Researcher: A loop phenylalanine lies in the site this minibinder faces on its target, a MoaD/ThiS family protein from a Spirochaetaceae bacterium.

The target sequence is: MTVKFFATLKLKLGVASVEVDAEPGLSVGQAIKRAEQSTGRSFWSEIFDQQGKTFPGGMVLLDGANIAHQNGVDTPVGDAETISVFPPAGGG

The starting binder is: GLPDLSDEELEELKDDAQDAKKEVKGDPELMRSAFVSIMNSFAEQKGIPDFTESDVDEFMKRL

Here is the predicted structure of the unmutated complex.
Amino acid sequence: MTVKFFATLKLKLGVASVEVDAEPGLSVGQAIKRAEQSTGRSFWSEIFDQQGKTFPGGMVLLDGANIAHQNGVDTPVGDAETISVFPPAGGG
Amino acid sequence: GLPDLSDEELEELKDDAQDAKKEVKGDPELMRSAFVSIMNSFAEQKGIPDFTESDVDEFMKRL
Repeated sequence: MTVKFFATLKLKLGVASVEVDAEPGLSVGQAIKRAEQSTGRSFWSEIFDQQGKTFPGGMVLLDGANIAHQNGVDTPVGDAETISVFPPAGGG
Repeated sequence: GLPDLSDEELEELKDDAQDAKKEVKGDPELMRSAFVSIMNSFAEQKGIPDFTESDVDEFMKRL
């Protein structure tokens, strides 16, 4: 499964994407944790608040579907090929 | 705004936006959200003011 990074996240991590091992029961949140391990850098707190919700202005897509309209980070990846991570503007 | 960017900076934005366009699969609301993330994150990185909604609309027309 591919985890794609957009905007300043791509520059911060130094790569446009990483490949992570994923099984259909794996959650999007767990897949993102595997992506952090692959890059060696943590970016979770830039994307998700303490409740695991995407910050305003940020967006996480699972094969083009916004996880905020599903189960958020608990959304199962299923047979999806791609997670896309868009950081919030202002990043702060 | 968009006129404040160099040709290289603008091309970098276009590359990110084209990749994002593939991921949003034609959903206009998702496309706008993706472009806002890309453009305003880029503005912050460069130390320029956030792009307006008009700037986002203009950029979307050019893609």

Modeller: All structures and outcomes here are computed predictions, with no binding measurements behind them. I give target residues a letter and number, such as F6 for that phenylalanine, and refer to binder residues by position.

Researcher: In helix 1, what about E to D at position 12, D to Y at 16 and E to R at 23?

Modeller: Position 12 grazes L11, 16 hydrogen-bonds to the A7 backbone and pairs with K10, and 23 pairs with K4 and hydrogen-bonds to S84. The modelled interface deteriorates sharply against the starting design, our reference. No reliable pose emerges, perhaps because two acids facing lysines are gone.

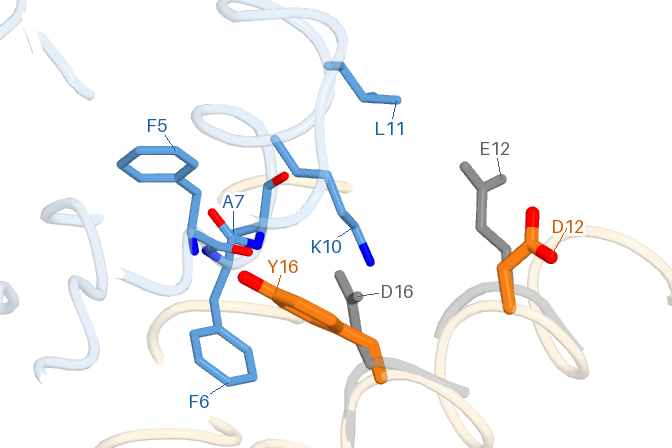
D to Y at position 16 and E to D at 12 are overlaid on the reference pose near A7, K10 and L11, with old side chains gray, new ones orange and target residues blue. These views use one predicted model apiece and draw its polar contacts as dashes; the text counts only contacts that most of the models share.

Researcher: E to F at position 23, with I to L at 38 and E to N at 44 in helix 2?

Modeller: Position 23 pairs with K4, 38 touches F86, and 44 touches G90. This mutant is expected to be a weaker binder. Phenylalanine reaches T82 but forfeits the salt bridge and S84 bond, which may outweigh asparagine's new bond to G90.

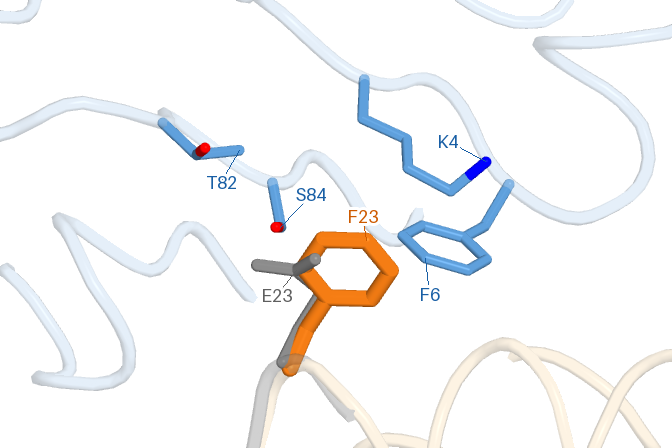
E to F at position 23, beside K4, F6, T82 and S84.

Researcher: E to D at position 12, E to T at 23 and V to A at 24?

Modeller: Positions 12 and 24 brush L11 and L61 respectively, while 23 engages K4, F6 and S84. The mutations are predicted to weaken binding. Threonine still bonds to S84, suggesting the lost K4 and F6 contacts matter.

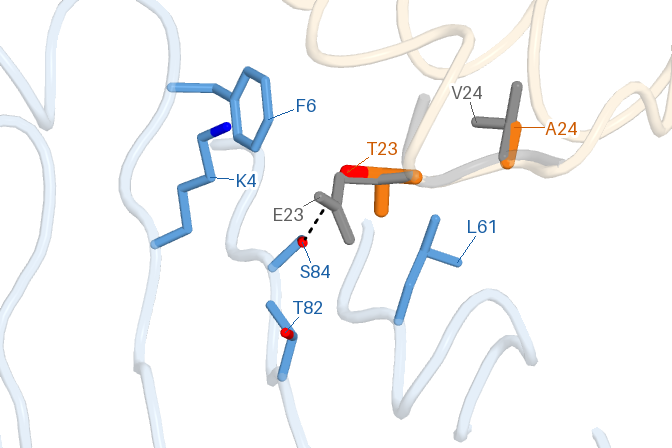
E to T at position 23 and V to A at 24, near K4, L61 and S84.

Researcher: In helix 2, S to Y at position 37, N to Y at 40 and S to F at 41?

Modeller: Position 37 hydrogen-bonds to the P87 backbone, 40 skims A89, and 41 touches T8. The set is predicted to destabilize the complex severely. The binder's placement becomes uncertain, possibly because three rings crowd this surface.

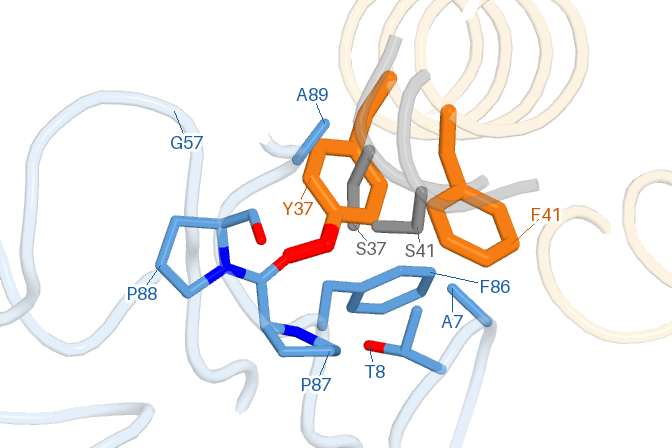
S to Y at position 37 and S to F at 41, near T8, F86 and P87.

Researcher: S to P at position 41 alone?

Modeller: Serine rests against T8. The modelled interface deteriorates. Proline contacts both T8 and A89, but probably strains the helix.

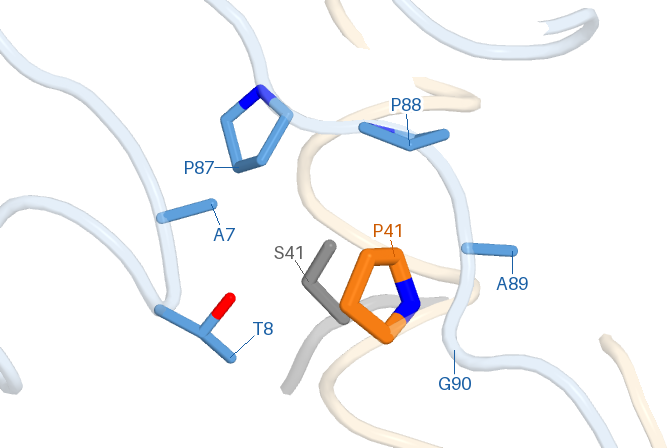
S to P at position 41, beside T8 and A89.

Researcher: K to L at loop position 25, S to A at 37 and F to Y at 42?

Modeller: Position 25 grazes D63, 37 bonds to P87, and 42 brushes T8. A weaker binder is expected. None of the replacements makes firm contact, and alanine's lack of a hydroxyl for P87 may contribute.

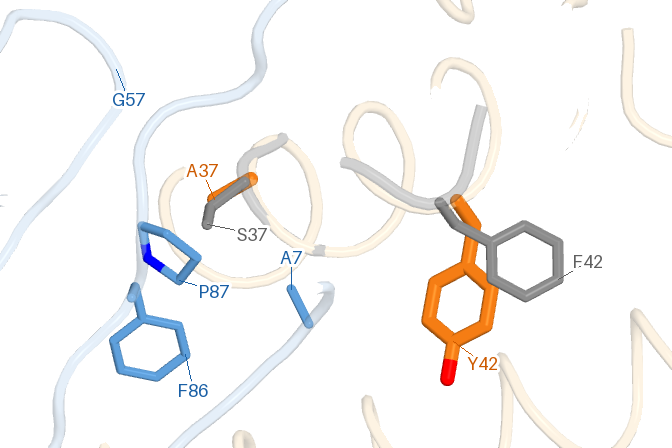
S to A at position 37 and F to Y at 42, with F86 and P87.

Researcher: E to D at position 12, D to S at 16 and E to M at 44?

Modeller: Position 12 skims L11, 16 holds A7 and K10, and 44 meets G90. These mutations are predicted to destabilize the complex. Methionine keeps the G90 contact, but serine loses both polar links, a plausible cause.

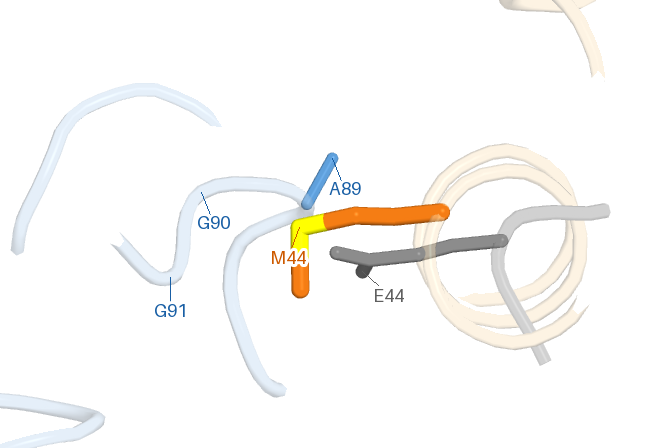
E to M at position 44, beside A89, G90 and G91.

Researcher: Q to H at position 45?

Modeller: This helix 2 glutamine lies against T8. The modelled interface is essentially unchanged, so the reference stays. Histidine adds an L11 contact without evident benefit.

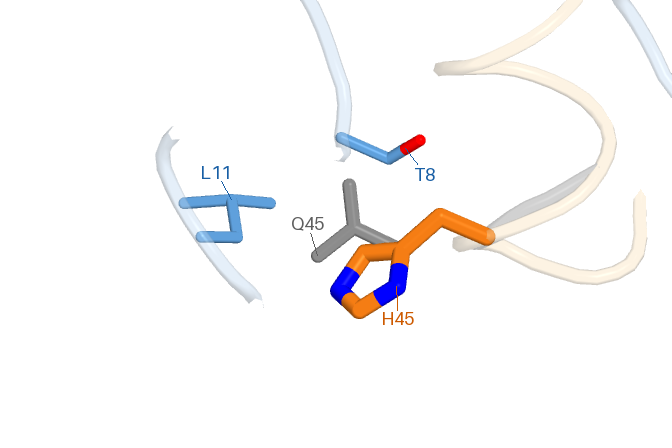
Q to H at position 45, beside T8 and L11.

Researcher: D to E at position 16, A to L at 17 and D to P at loop position 50?

Modeller: Only 16 steadily touches the target, at A7 and K10. The modelled interface improves, and this mutant becomes the reference. Glutamate keeps the A7 bond without the K10 salt bridge, while 17 and 50 still make no lasting contact. Position 25 now meets D63, 30 meets M59 and 38 meets F6, suggesting better seating, though no single mutation can take credit.

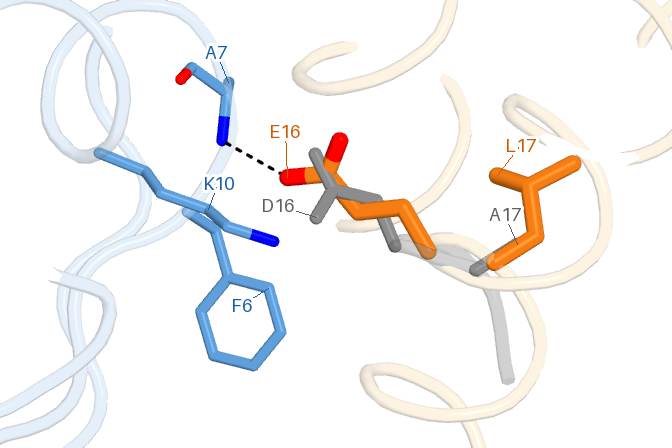
D to E at position 16 and A to L at 17, with F6, A7 and K10.

Researcher: D to Y at position 19?

Modeller: This helix 1 aspartate only grazes F6. The mutation is predicted to weaken binding greatly. Tyrosine settles against F6, but position 38 loses F6 and 25 loses D63, so the ring may displace other packing.

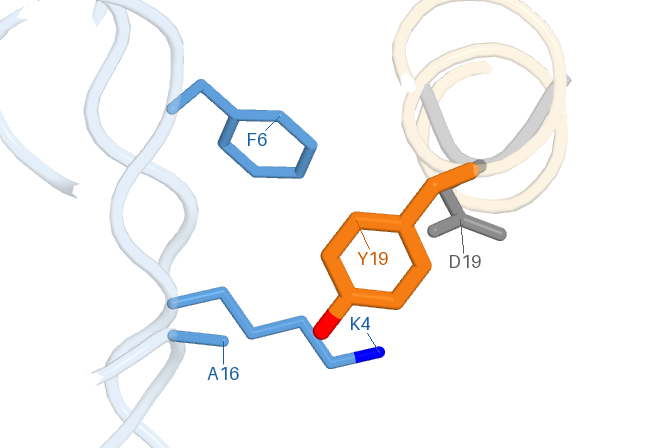
D to Y at position 19, near K4 and F6.

Researcher: S to K at position 37, I to D at 38 and E to Q at 44?

Modeller: These contact P87, F6 and G90 respectively. The modelled interface deteriorates. Lysine bonds to the G57 backbone and aspartate to that of A7, while position 16 loses its A7 bond. Putting a charge into a hydrophobic contact is probably costly.

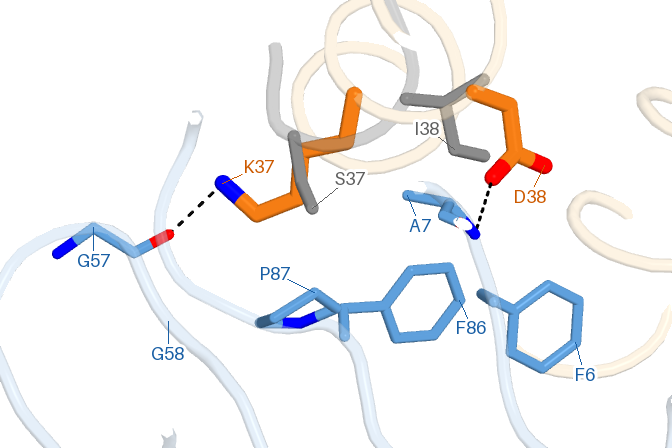
S to K at position 37 and I to D at 38, near F6, A7 and G57.

Researcher: Along helix 2, L to N at position 30, A to V at 34 and S to A at 41?

Modeller: Position 30 covers M59 and L61, 34 touches F86, and 41 now bonds to the T8 backbone. The mutant is expected to be a much weaker binder. Valine adds M59, but asparagine loses L61 and alanine loses the hydrogen bond; either loss could matter.

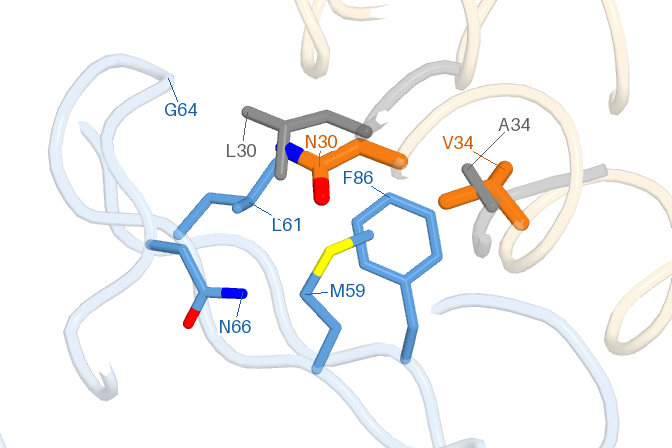
L to N at position 30 and A to V at 34, near M59, L61 and F86.

Researcher: V to T at position 24?

Modeller: This helix 1 valine lightly touches L61 and G64. The mutation is predicted to stabilize the complex and joins the reference. Threonine makes the same faint contacts, so they do not explain the gain.

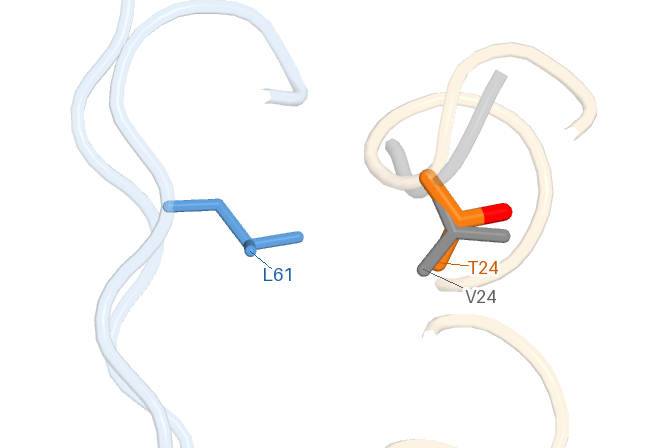
V to T at position 24, beside L61.

Researcher: S to T at position 33, V to K at 36 and E to R at 44?

Modeller: Position 33 touches M59, 36 has no steady partner, and 44 skims G90 and G91. The trio is predicted to strengthen binding and is carried forward. Threonine keeps M59, lysine brushes A89, and arginine hydrogen-bonds to the G90 backbone. That bond may help, but its effect is not isolated.

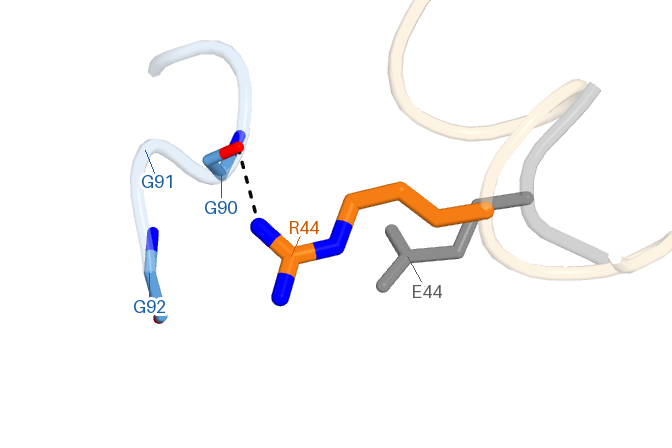
E to R at position 44, beside G90, G91 and G92.

Researcher: S to N at position 37?

Modeller: Serine bonds to the P87 backbone. This mutant is expected to be a weaker binder than the reference. Asparagine keeps the bond and adds F86 packing, so the contacts give no clear reason; space may be tight.

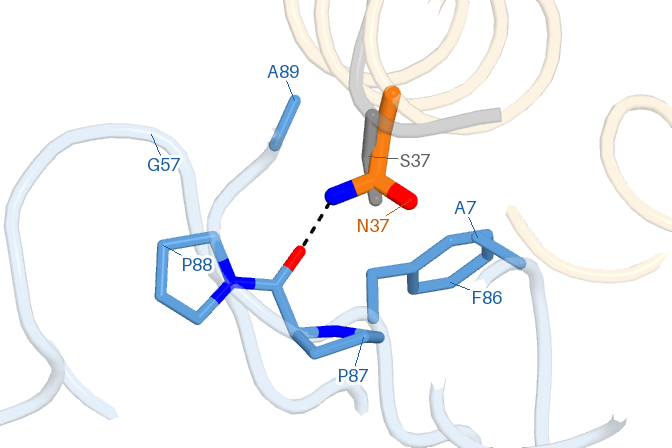
S to N at position 37, near F86 and P87.

Researcher: E to I at position 16, L to I at 30 and R to Q at 44?

Modeller: Position 16 engages F6 and A7, 30 covers M59 and L61, and 44 bonds to G90. The modelled interface deteriorates badly. Positions 30 and 44 keep those partners while 16 disengages, making it the likeliest cause.

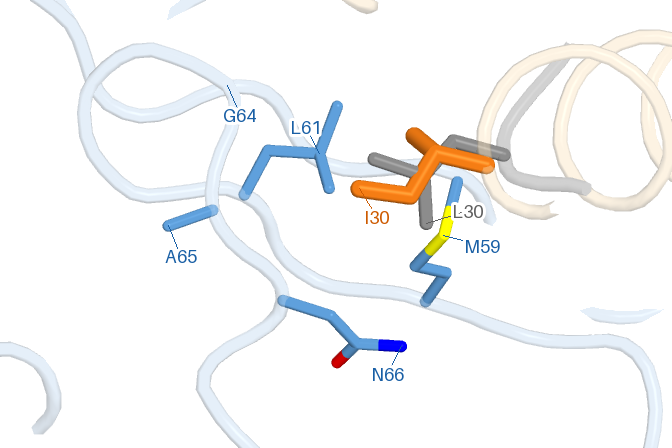
L to I at position 30, beside M59 and L61.

Researcher: E to F at position 16, L to R at 30 and S to T at 37?

Modeller: The originals supply the A7 bond, the M59 and L61 packing, and the P87 bond. The mutations are predicted to destabilize the complex greatly. No dependable arrangement appears, perhaps because three anchors change together.

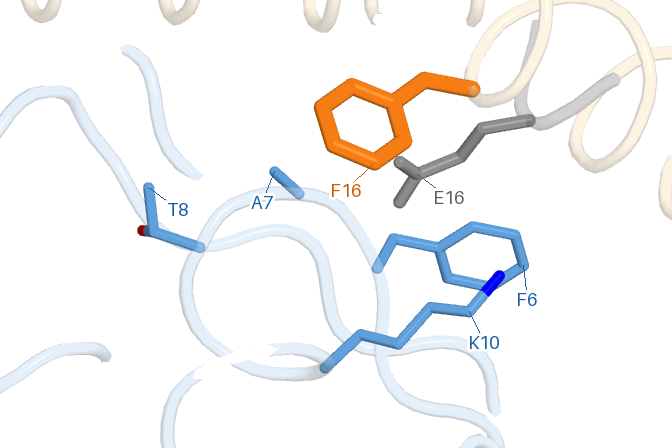
E to F at position 16, near F6, A7 and K10.

Researcher: E to P at position 16 alone?

Modeller: Glutamate lies on F6 and bonds to A7. The mutation is predicted to weaken binding. Proline merely grazes F6, and position 20 loses that ring. The missing bond and helix distortion may both contribute.

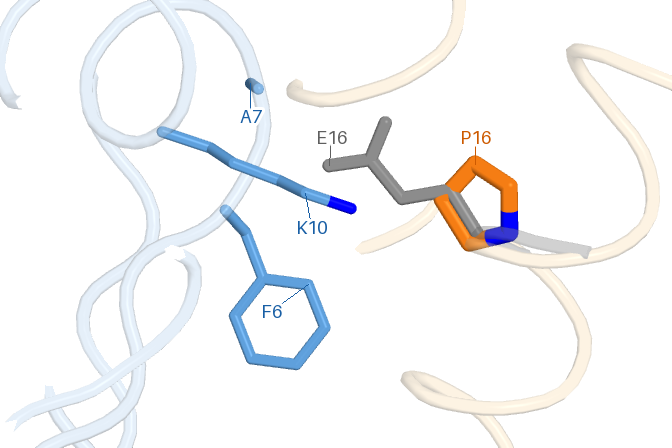
E to P at position 16, beside F6 and A7.

Researcher: E to L at position 23, A to I at 34 and S to Y at 37?

Modeller: Position 23 holds K4, F6 and S84, 34 touches F86, and 37 bonds to P87. A far weaker binder is expected. Leucine retains only F6, isoleucine keeps F86 and tyrosine gains contacts, but the binder shifts and position 16 loses F6 and A7. Added bulk and lost polar links probably share the blame.

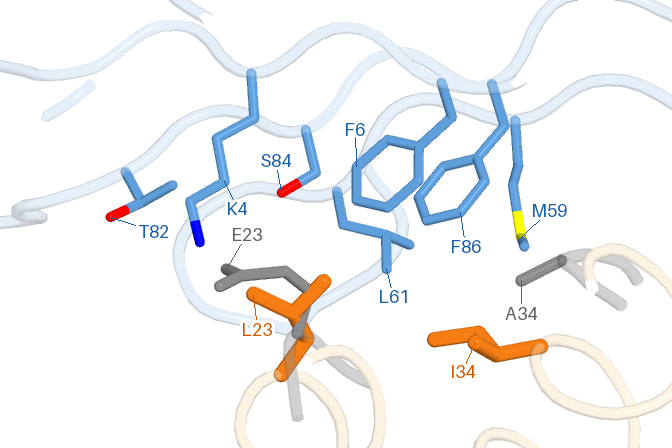
E to L at position 23 and A to I at 34, near K4, S84 and F86.

Researcher: Which design is best overall?

Modeller: The one carrying D to E at position 16, A to L at 17, V to T at 24, S to T at 33, V to K at 36, E to R at 44 and D to P at 50. Its interface is confidently modelled, and it is expected to be a much stronger binder than the start.

Its sequence is: GLPDLSDEELEELKDELQDAKKETKGDPELMRTAFKSIMNSFARQKGIPPFTESDVDEFMKRL

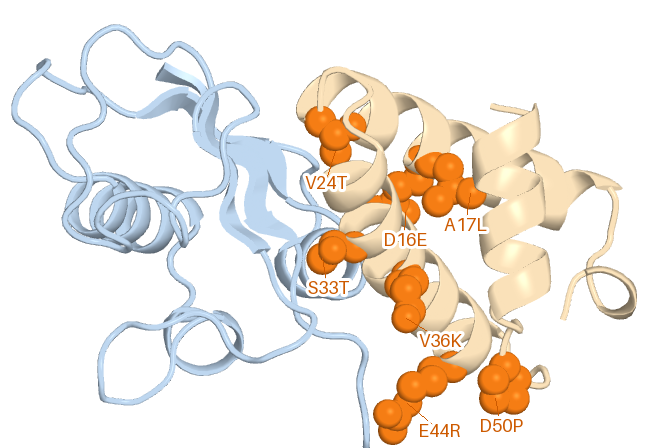
The whole final complex, with the target pale blue, the binder pale orange and the mutated side chains as orange spheres.

Researcher: What does this target want from a binder?

Modeller: The predictions favor compact hydrophobic packing: alanines at positions 20 and 34 and isoleucine at 38 against the F6 and F86 patch, with leucine at 30 over M59 and L61. Around that, they favor glutamate at 23 for K4 and S84, and hydrogen bonds to the target's backbone: glutamate at 16 to A7, serine at 37 to P87, serine at 41 to T8 and possibly arginine at 44 to G90.

They disfavor proline at helical positions 16 and 41, tyrosine at 19, and even modest enlargement to asparagine at 37. Combined mutants also argue, less directly, against removing the acids at 16 and 23 or putting polar side chains at 30 and 38.